Our target is an XRE family transcriptional regulator from Hyphomicrobiales, or possibly one domain of it: MFCTRMDILEQLAFNLRRIRVANGISQDELALMSNVERAYVGHIERGKKNPTVITLDKLATALNCHIADFFAEIEEESENPTLPRGRKGNGEKGLR

We start from this antibody Fv, numbered sequentially along each chain, with H: and L: distinguishing its heavy and light residues from the target's: VH: EVQLVESGAEVKKPGSSVKVSCKASGYTFNKYRIHWVRQAPGQGLEWMGGIPPRFDKTYYAQKFQGRVTITADESTSTAYMELSSLRSEDTAVYYCARGLPIYQVTMAVWGQGTTVTVSS VL: QSALTQPASVSGSLGQSVTISCTGTSSDVEYGEYVSWYQQHPGKAPNLMIYETKRASGVSNRFSGSKSGNTASLTISGLQAEDEADYYCSSLDDNLLVVFGGGTKLTVL

Predicted complex (target, then binder):
């Protein structure tokens, strides 16, 4: 049995949320700091949008990181499943 | 060398205010969050608040909302924490600490601590 | 108003391993996936040991962090006398504000 790799929009969503949370700022605060529409940040983090490189650059600048960080490999000591932000039954982890 | 140097110890009376400074050196000041953490004698660490890299918003722990003011002066690379309406339970060591790139909620570099004693 | 619960103390013998737990409420775990660990020797400022999945610069590979459900764990292998200290976990509450656990005193026997 094989598993499908996380697609690029899911990878972006995961890394953006991880970096934003590590910065300690909300989606609304990130939108304000980056001059990106508030709903758009939320859509990106839900994997619903394919943003432009210019939009990603605005986000990276606000987060004091490099645009490449949004595409970092998701490293886990996992013996198993895709842990994107991994959906758990009830009680989602801090990915949402 | 990255350093955070805090102002000297303070002895205060109840009802007064204290303002502790935290002078940063060795890095670009406005690229990193500065946190304030206190520790009463024999007690654990207590996060008070933080000021983000851009200094356009300051975050406060609920417990200190309304009593603490955290500010920063980029021209002198100095952060400040002012705690008002002091009580004896505010006797503690007050630390400033700096975040990391990306991981601004961590406290990777710490000041030496400022002892504030509140007594009548 | 969220709290992170740590045992007040743990002990282990030289050369053995210990694990210090840090348990949050379910809301803390959902928003505070990010967990960090600090070591504090008496009279000194804390030192960052672990953040997210990474060891801080200069930290021995005897220290590792893990997380399962709403519990994070710091494991120290090959215990040495200098590991005797207080250990604090830290995470974020529902408002992305920093919270600390109550601290764990590690005694090396």
């Amino acid at each position: 049995m094989f598993c499908t790799r996380m697609d690029i929009l899911e990878q972006l969503a995961f890394n953006l949320r991880r970096i934003r949370v590590a910065n300690g700022i909300s989606q609304d605060e990130l939108a304000l700091m980056s001059n990106v529409e508030r709903a758009y940040v939320g859509h990106i983090e839900r994997g619903k949008k394919n943003p432009t490189v210019i939009t990603l650059d605005k986000l990276a600048t606000a987060l004091n990181c490099h645009i490449a960080d949004f595409f970092a490999e998701i490293e886990e000591e996992s013996e198993n499943p895709t842990l994107p932000r991994g959906r758990k039954g009830n009680g989602e982890k801090g990915l949402r | 060398e990255v350093q955070l140097v805090e102002s000297g110890a303070e002895v205060k009376k109840p009802g007064s205010s204290v303002k502790v400074s935290c002078k940063a050196s060795g890095y670009t000041f406005n690229k990193y969050r500065i946190h304030w953490v206190r520790q009463a004698p024999g007690q654990g660490l207590e996060w008070m608040g933080g000021i983000p890299p851009r200094f356009d918003k300051t975050y406060y722990a609920q417990k200190f909302q309304g009593r603490v003011t955290i500010t920063a002066d980029e021209s002198t690379s100095t952060a400040y924490m002012e705690l008002s309406s002091l009580r004896s339970e505010d006797t503690a060591v007050y630390y400033c600490a700096r975040g990391l790139p990306i991981y601004q909620v961590t406290m990777a570099v710490w000041g030496q601590g400022t002892t504030v004693t509140v007594s009548s | 108003q969220s709290a992170l619960t740590q045992p007040a103390s743990v002990s282990g013998s030289l050369g053995q391993s210990v694990t210090i737990s840090c348990t949050g409420t379910s809301s803390d775990v959902e928003y505070g996936e990010y967990v960090s660990w600090y070591q504090q020797h008496p009279g000194k400022a804390p030192n960052l040991m672990i953040y997210e999945t990474k060891r801080a610069s200069g930290v021995s590979n005897r220290f590792s962090g893990s997380k399962s459900g709403n519990t994070a764990s710091l494991t120290i292998s090959g215990l040495q006398a200098e590991d005797e200290a207080d250990y604090y976990c830290s995470s974020l509450d529902d408002n992305l504000l920093v919270v600390f656990g109550g601290g764990t005193k590690l005694t090396v026997l």

The structures and binding changes that follow are a model's predictions, not measurements.

The first mutant, bearing H:R33Y, L:Y31G and L:L96N, is predicted to engage the target far less tightly than the starting design. At the start, H:Arg33 hydrogen-bonds to the backbone of Asn23 and Gly24, L:Leu96 rests against Val21, Gly24, Ile25 and Ser26, and L:Tyr31 has no steady partner. A polar asparagine may suit the leucine's patch poorly, but the mutant cannot be placed reliably, and we keep the starting design.

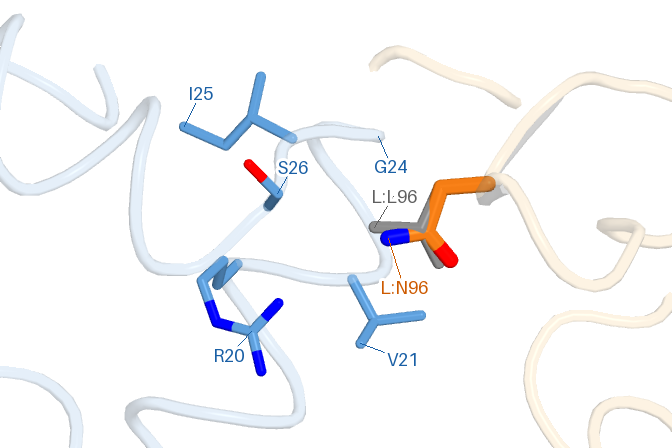
L:L96N is laid onto the earlier pose near Val21, Gly24 and Ile25, with the old side chain gray, the new one orange and target residues blue. These views use one predicted model apiece and draw its polar contacts as dashes; the discussion ignores those that don't recur across predictions.

With L:Y34F and L:L96Y, the binder is expected to grip the target better. The pose shifts, and L:Phe34 meets Ala22, where the tyrosine had no lasting contact. L:Tyr96 still covers Val21, Gly24 and Ser26 and adds a hydrogen bond to Arg20. Either ring could be responsible, and both go into the current lead.

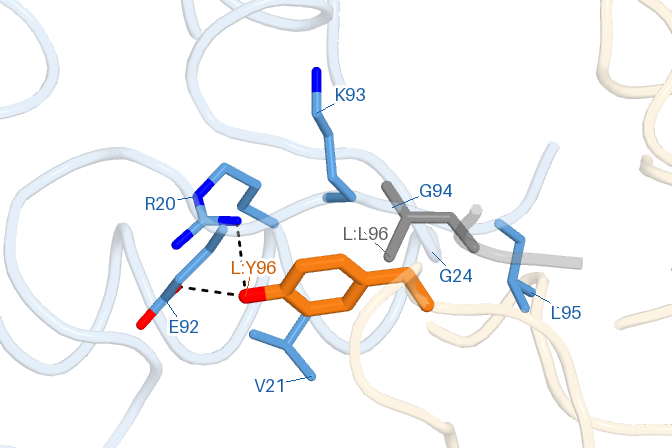
L:L96Y is shown with Arg20, Val21 and Gly24.

H:I102R with L:Y96S is, by prediction, a large impairment. In the lead, H:Ile102 lies against Ile19 and Cys65, and its backbone bonds to Asn23. No dependable pose emerges, but we can infer trouble from bringing a charge to that nonpolar spot while removing the ring at L:96.

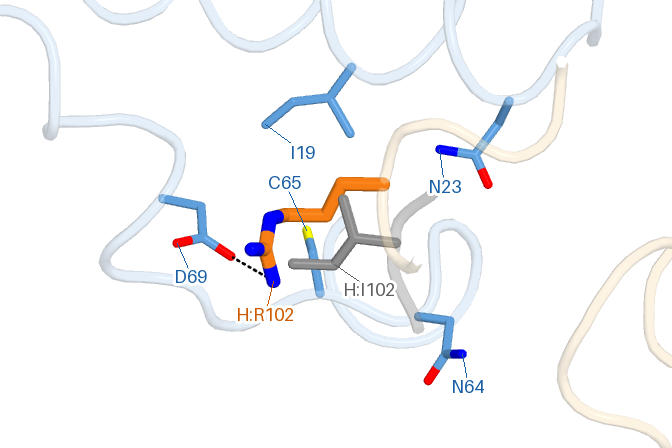
H:I102R appears alongside Ile19, Asn23 and Cys65.

The binder bearing H:Y103K and L:Y96N is modelled to engage far less tightly than the current lead. H:Tyr103 normally hydrogen-bonds to Arg18 and touches Ala22, so a lysine might be repelled by that arginine. Asparagine at L:96 also offers Val21 much less surface. Without a trustworthy pose, both explanations remain guesses.

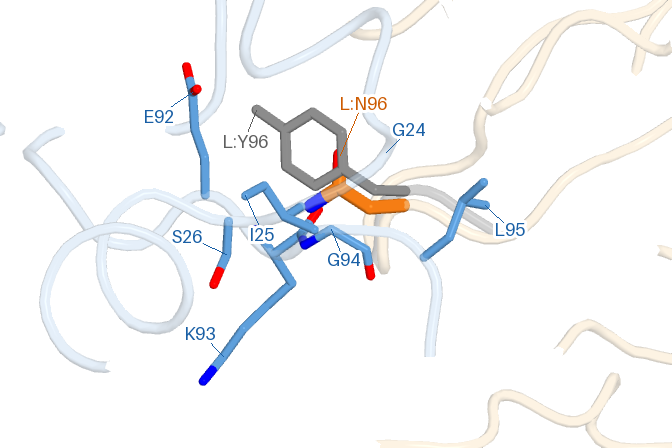
L:Y96N is laid onto the earlier pose beside Gly24, Ile25 and Ser26.

With H:R33K, H:K57M and H:V105I, the predicted grip is about the same. H:Lys33 keeps the bond to the Asn23 backbone, and H:Ile105 keeps valine's packing and backbone bond with Ala22. H:Met57 trades a salt bridge to Glu29 for packing against Glu29, Leu32 and Met33. The pose shifts and adds some packing elsewhere, without net benefit, so the lead stands.

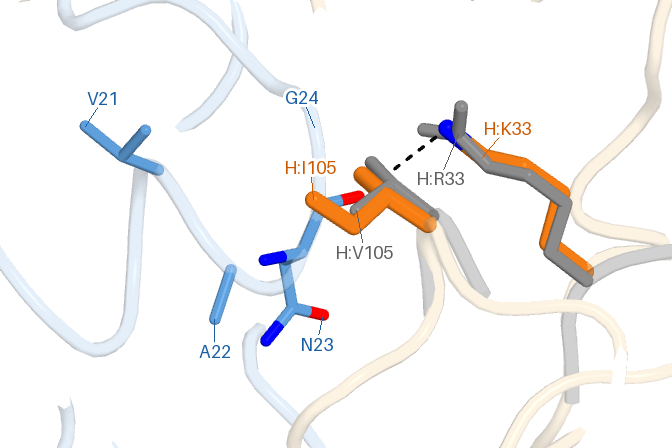
H:V105I and H:R33K are shown near Ala22 and Asn23, with the old binder laid onto the new pose.

Next come H:Y59I and H:V105G: a large computed impairment, with no reliable pose. Isoleucine cannot supply the hydrogen bond that H:Tyr59 makes to Glu29. Glycine could keep the backbone bond of H:Val105 to Ala22, but it has no side chain to pack there and may loosen CDR-H3.

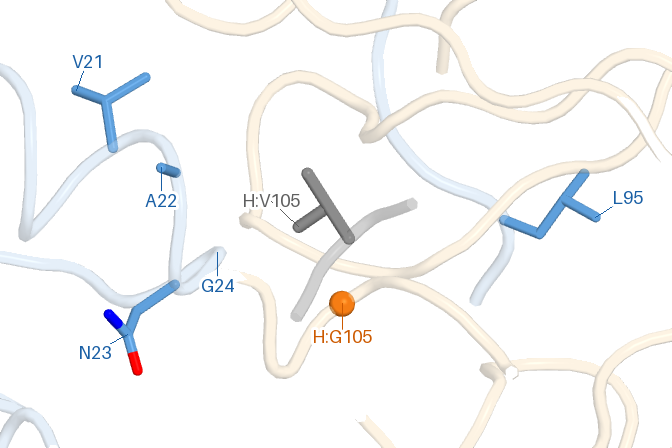
H:V105G is seen with Val21, Ala22 and Asn23.

The mutant carrying L:E52L and L:N95Y is predicted to bind less tightly than the current lead. L:Glu52 forms a salt bridge with Arg18, which the leucine only grazes, and neither residue at L:95 holds a contact. In the shifted pose, L:Glu33 pairs with Arg18 instead, while L:Tyr96 loses its bond to Arg20. The new contacts apparently fail to repay the losses.

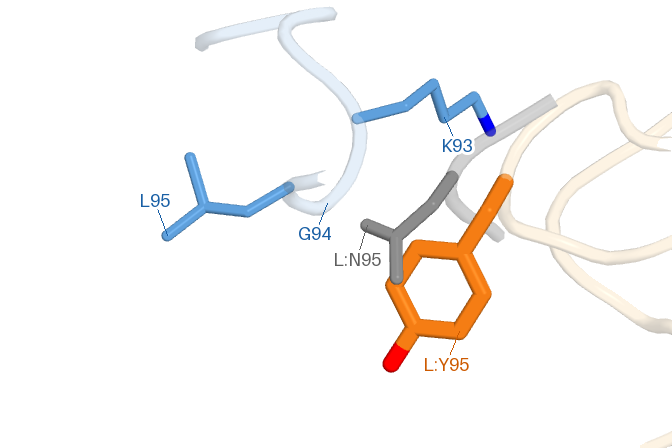
L:N95Y is drawn with the target's Lys93, Gly94 and Leu95.

With L:D94E, L:Y96L and L:L97N, the modelled grip hardly changes, and we keep the lead. L:94 and L:97 have no steady contact before or after. L:Leu96 gives up the Arg20 bond and sits against Gly24 and Ile25, which suggests that a large hydrophobic surface matters more here than tyrosine's hydroxyl.

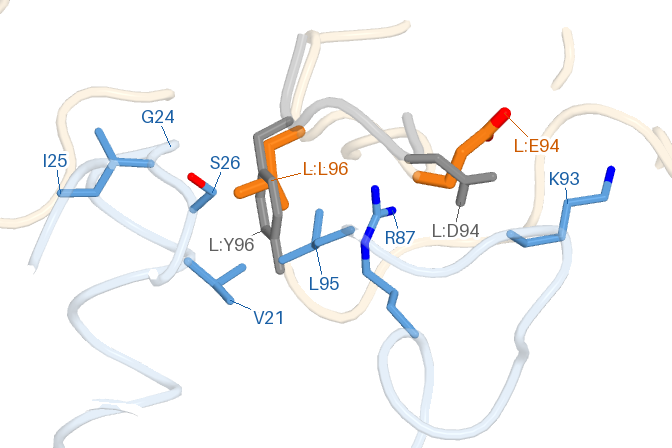
L:Y96L and L:D94E appear with Val21, Gly24, Ile25 and Ser26.

H:P52I with L:E30G is a predicted improvement. Neither old residue has a steady contact, nor does the glycine, and H:Ile52 only brushes Ile25 and Met33. The effect may be indirect: the binder resettles, bringing H:Phe55 against Met33 and Ala62, and L:Phe34 against Arg18. We carry both swaps forward.

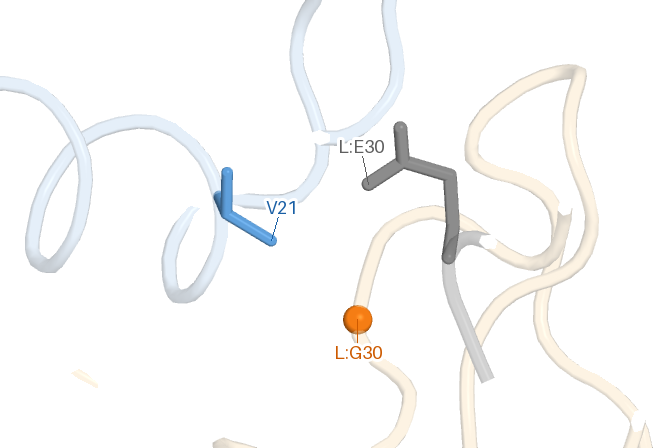
L:E30G is shown with Val21, the old binder laid onto the new pose.

The binder bearing H:R54T and H:Y59H is expected to engage about as tightly as the current lead, which stays. H:His59 reproduces tyrosine's hydrogen bond and packing with Glu29. H:Thr54 loses the arginine's packing and hydrogen bond at Thr61, so that contact looks dispensable.

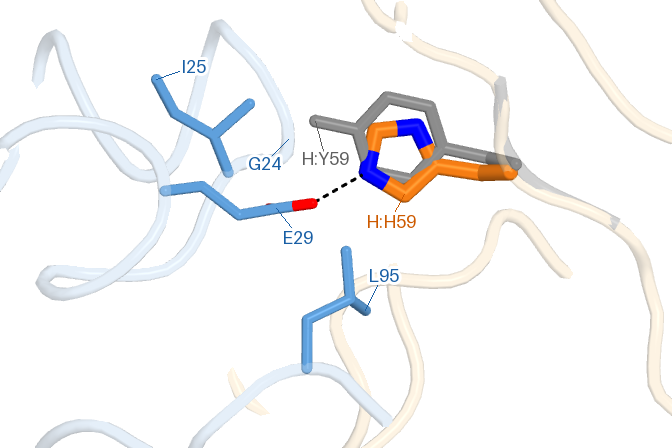
H:Y59H is shown near Gly24, Ile25 and Glu29, with the old binder laid onto the new pose.

With H:R33H, H:Y59R and L:T53K, the binder is predicted to grip better. H:His33 leans on Asn23, giving up arginine's bonds to the backbone there and at Gly24. H:Arg59 takes over the Gly24 backbone, leaving tyrosine's partner Glu29. L:Lys53 forms a salt bridge with Glu77, where threonine had no steady contact, and the shifted pose adds packing for H:Val105 and L:Tyr96. We cannot divide the credit, and all three swaps join the lead.

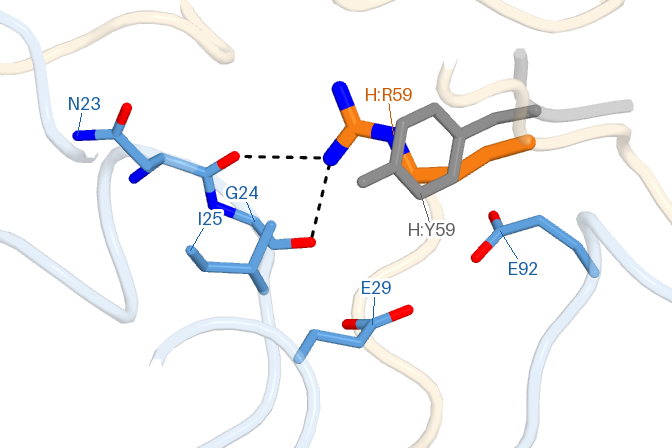
H:Y59R is drawn with Asn23, Gly24 and Glu29.

For H:Q104V with L:E33T, the prediction is a large impairment. H:Gln104 pairs backbone to backbone with Ala22 and lies against Asn23, whereas L:Glu33 only skims Asn80 and Leu83. A branched valine might distort that pairing, but we have no credible pose to check, and the threonine may contribute.

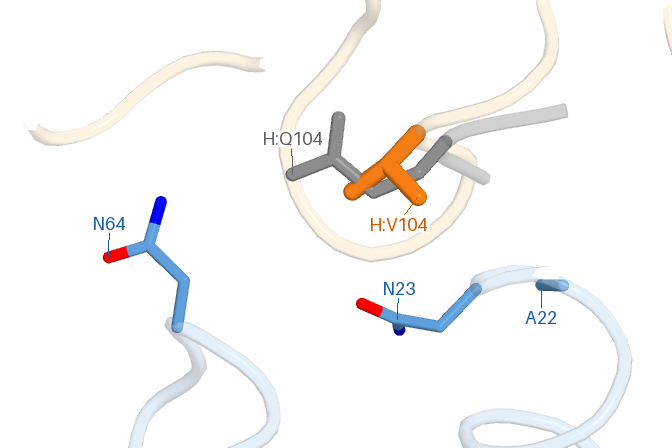
H:Q104V appears with Ala22, Asn23 and Asn64.

The mutant with L:K53E and L:L97I is computed to bind about as tightly as the current lead, and is not kept. L:97 still has no steady partner, while L:Glu53 replaces the salt bridge with a like charge near Glu77. Either that bridge matters little, or a new one between L:Glu33 and Arg17 compensates.

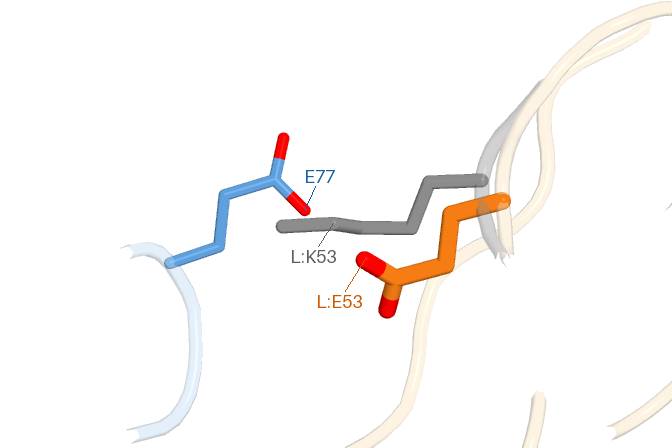
L:K53E is shown with Glu77.

With H:D56G and H:K57I, the expected grip is about the same, and the lead holds. H:56 makes no lasting contact either way. H:Ile57 exchanges the Glu29 salt bridge for packing against Met33, much as methionine did, so this position seems to accept either chemistry.

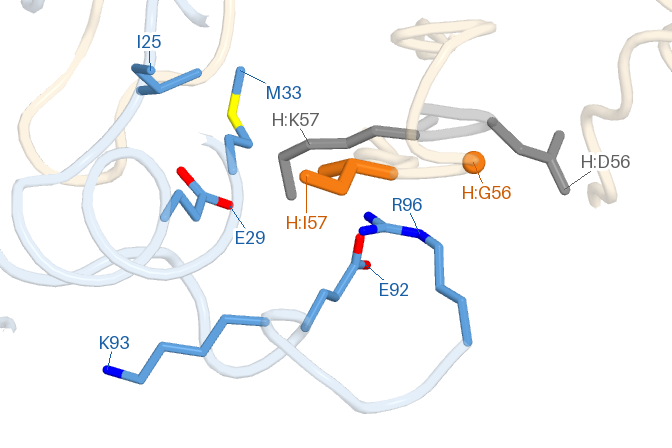
H:K57I and H:D56G are seen with Ile25, Glu29 and Met33.

H:R59Y with H:Y103I is a predicted wash, leaving the lead unchanged. H:Tyr59 returns to Glu29 in place of arginine's bond to Gly24. H:Ile103 loses the hydrogen bond to Arg18 but rests on Ala22, and L:Tyr96 lets go of Arg20. Nonpolar packing may therefore be enough at H:103.

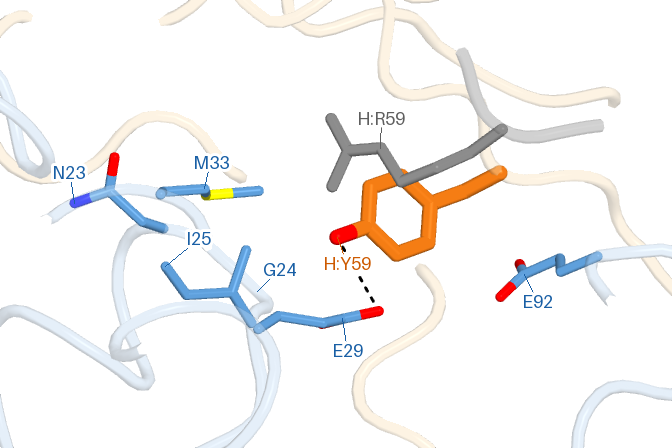
H:R59Y is drawn beside Gly24, Ile25 and Glu29.

The binder bearing H:I102G and L:Y96L is modelled to engage less tightly than the current lead. H:Gly102 loses both the Ile19 packing and the backbone bond to Asn23, and scarcely reaches Ala22. L:Leu96 keeps Gly24 and Ile25 but loses partners including Arg20 and Val21. Leucine was tolerated there earlier, so the glycine is the likelier cause.

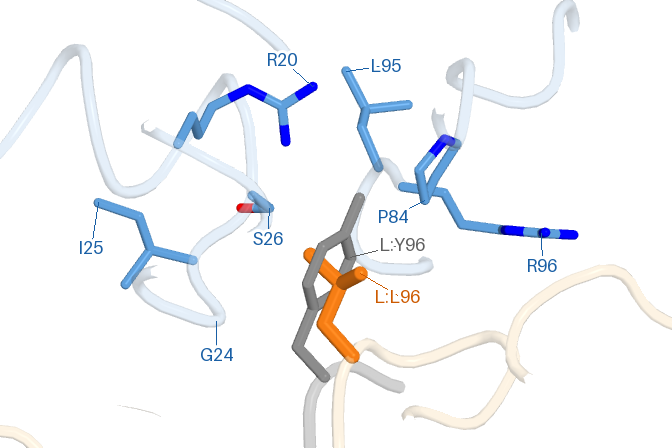
L:Y96L appears with Arg20, Gly24, Ile25 and Pro84.

With H:R59K, H:V105N and L:F34E, the predicted grip is far worse. H:Lys59 keeps the Gly24 bond and adds a salt bridge to Glu29. H:Asn105, however, trades valine's packing and backbone pairing with Ala22 for a bond to the Asn23 backbone. L:Glu34 loses the ring's contacts with Arg18, Val21 and Ala22. The likely problem is polar groups replacing nonpolar ones around Ala22.

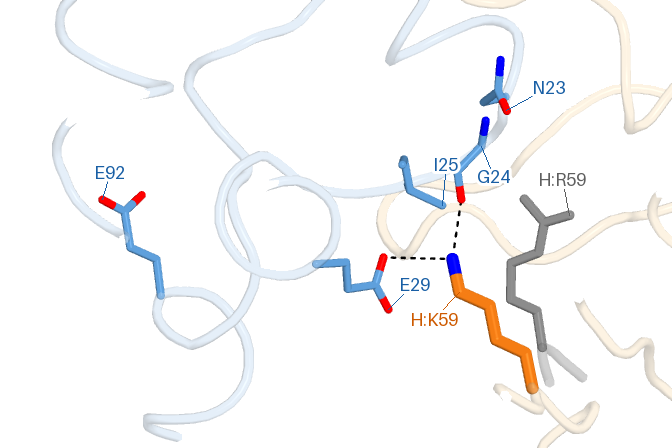
H:R59K is shown with Asn23, Gly24 and Glu29.

The best design overall thus carries H:R33H, H:P52I, H:Y59R, L:E30G, L:Y34F, L:T53K and L:L96Y. It is predicted to bind far better than the start, with moderate confidence in the modelled interface. Here is its sequence: VH: EVQLVESGAEVKKPGSSVKVSCKASGYTFNKYHIHWVRQAPGQGLEWMGGIIPRFDKTRYAQKFQGRVTITADESTSTAYMELSSLRSEDTAVYYCARGLPIYQVTMAVWGQGTTVTVSS VL: QSALTQPASVSGSLGQSVTISCTGTSSDVGYGEFVSWYQQHPGKAPNLMIYEKKRASGVSNRFSGSKSGNTASLTISGLQAEDEADYYCSSLDDNYLVVFGGGTKLTVL

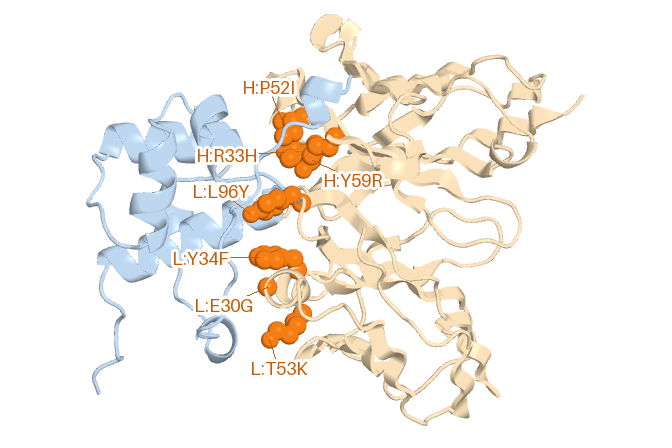
The whole final complex shows the target in pale blue, the binder in pale orange, and side chains that differ from the start as orange spheres.

So what does this target want? The predictions favor a binder that covers Arg18 through Ser26, bonding to exposed backbone and surrounding Ile19, Val21 and Ala22 with nonpolar side chains. In CDR-H3, H:Ile102, H:Gln104 and H:Val105 supply backbone bonds and packing, with isoleucine also acceptable at H:105 and either tyrosine or isoleucine at H:103. From the light chain, the predictions favor phenylalanine at L:34 and tyrosine or leucine at L:96.

The edges appear more forgiving. H:59 is served by a hydrogen-bond donor that reaches Gly24 or Glu29, and H:33 by arginine, lysine or histidine beside Asn23. Packing of H:Phe55 against Met33 and Ala62 accompanies a predicted gain, while the salt bridges from H:57 and L:53 seem optional.

Because the swaps come in groups, the warnings are inferences. The predictions disfavor mutants with glycine or arginine at H:102, lysine at H:103, valine at H:104, glycine or asparagine at H:105, glutamate at L:34, or a small polar residue at L:96, and they suggest keeping L:Glu52 opposite Arg18. Above all, they favor preserving the backbone pairing and nonpolar cover around Ala22.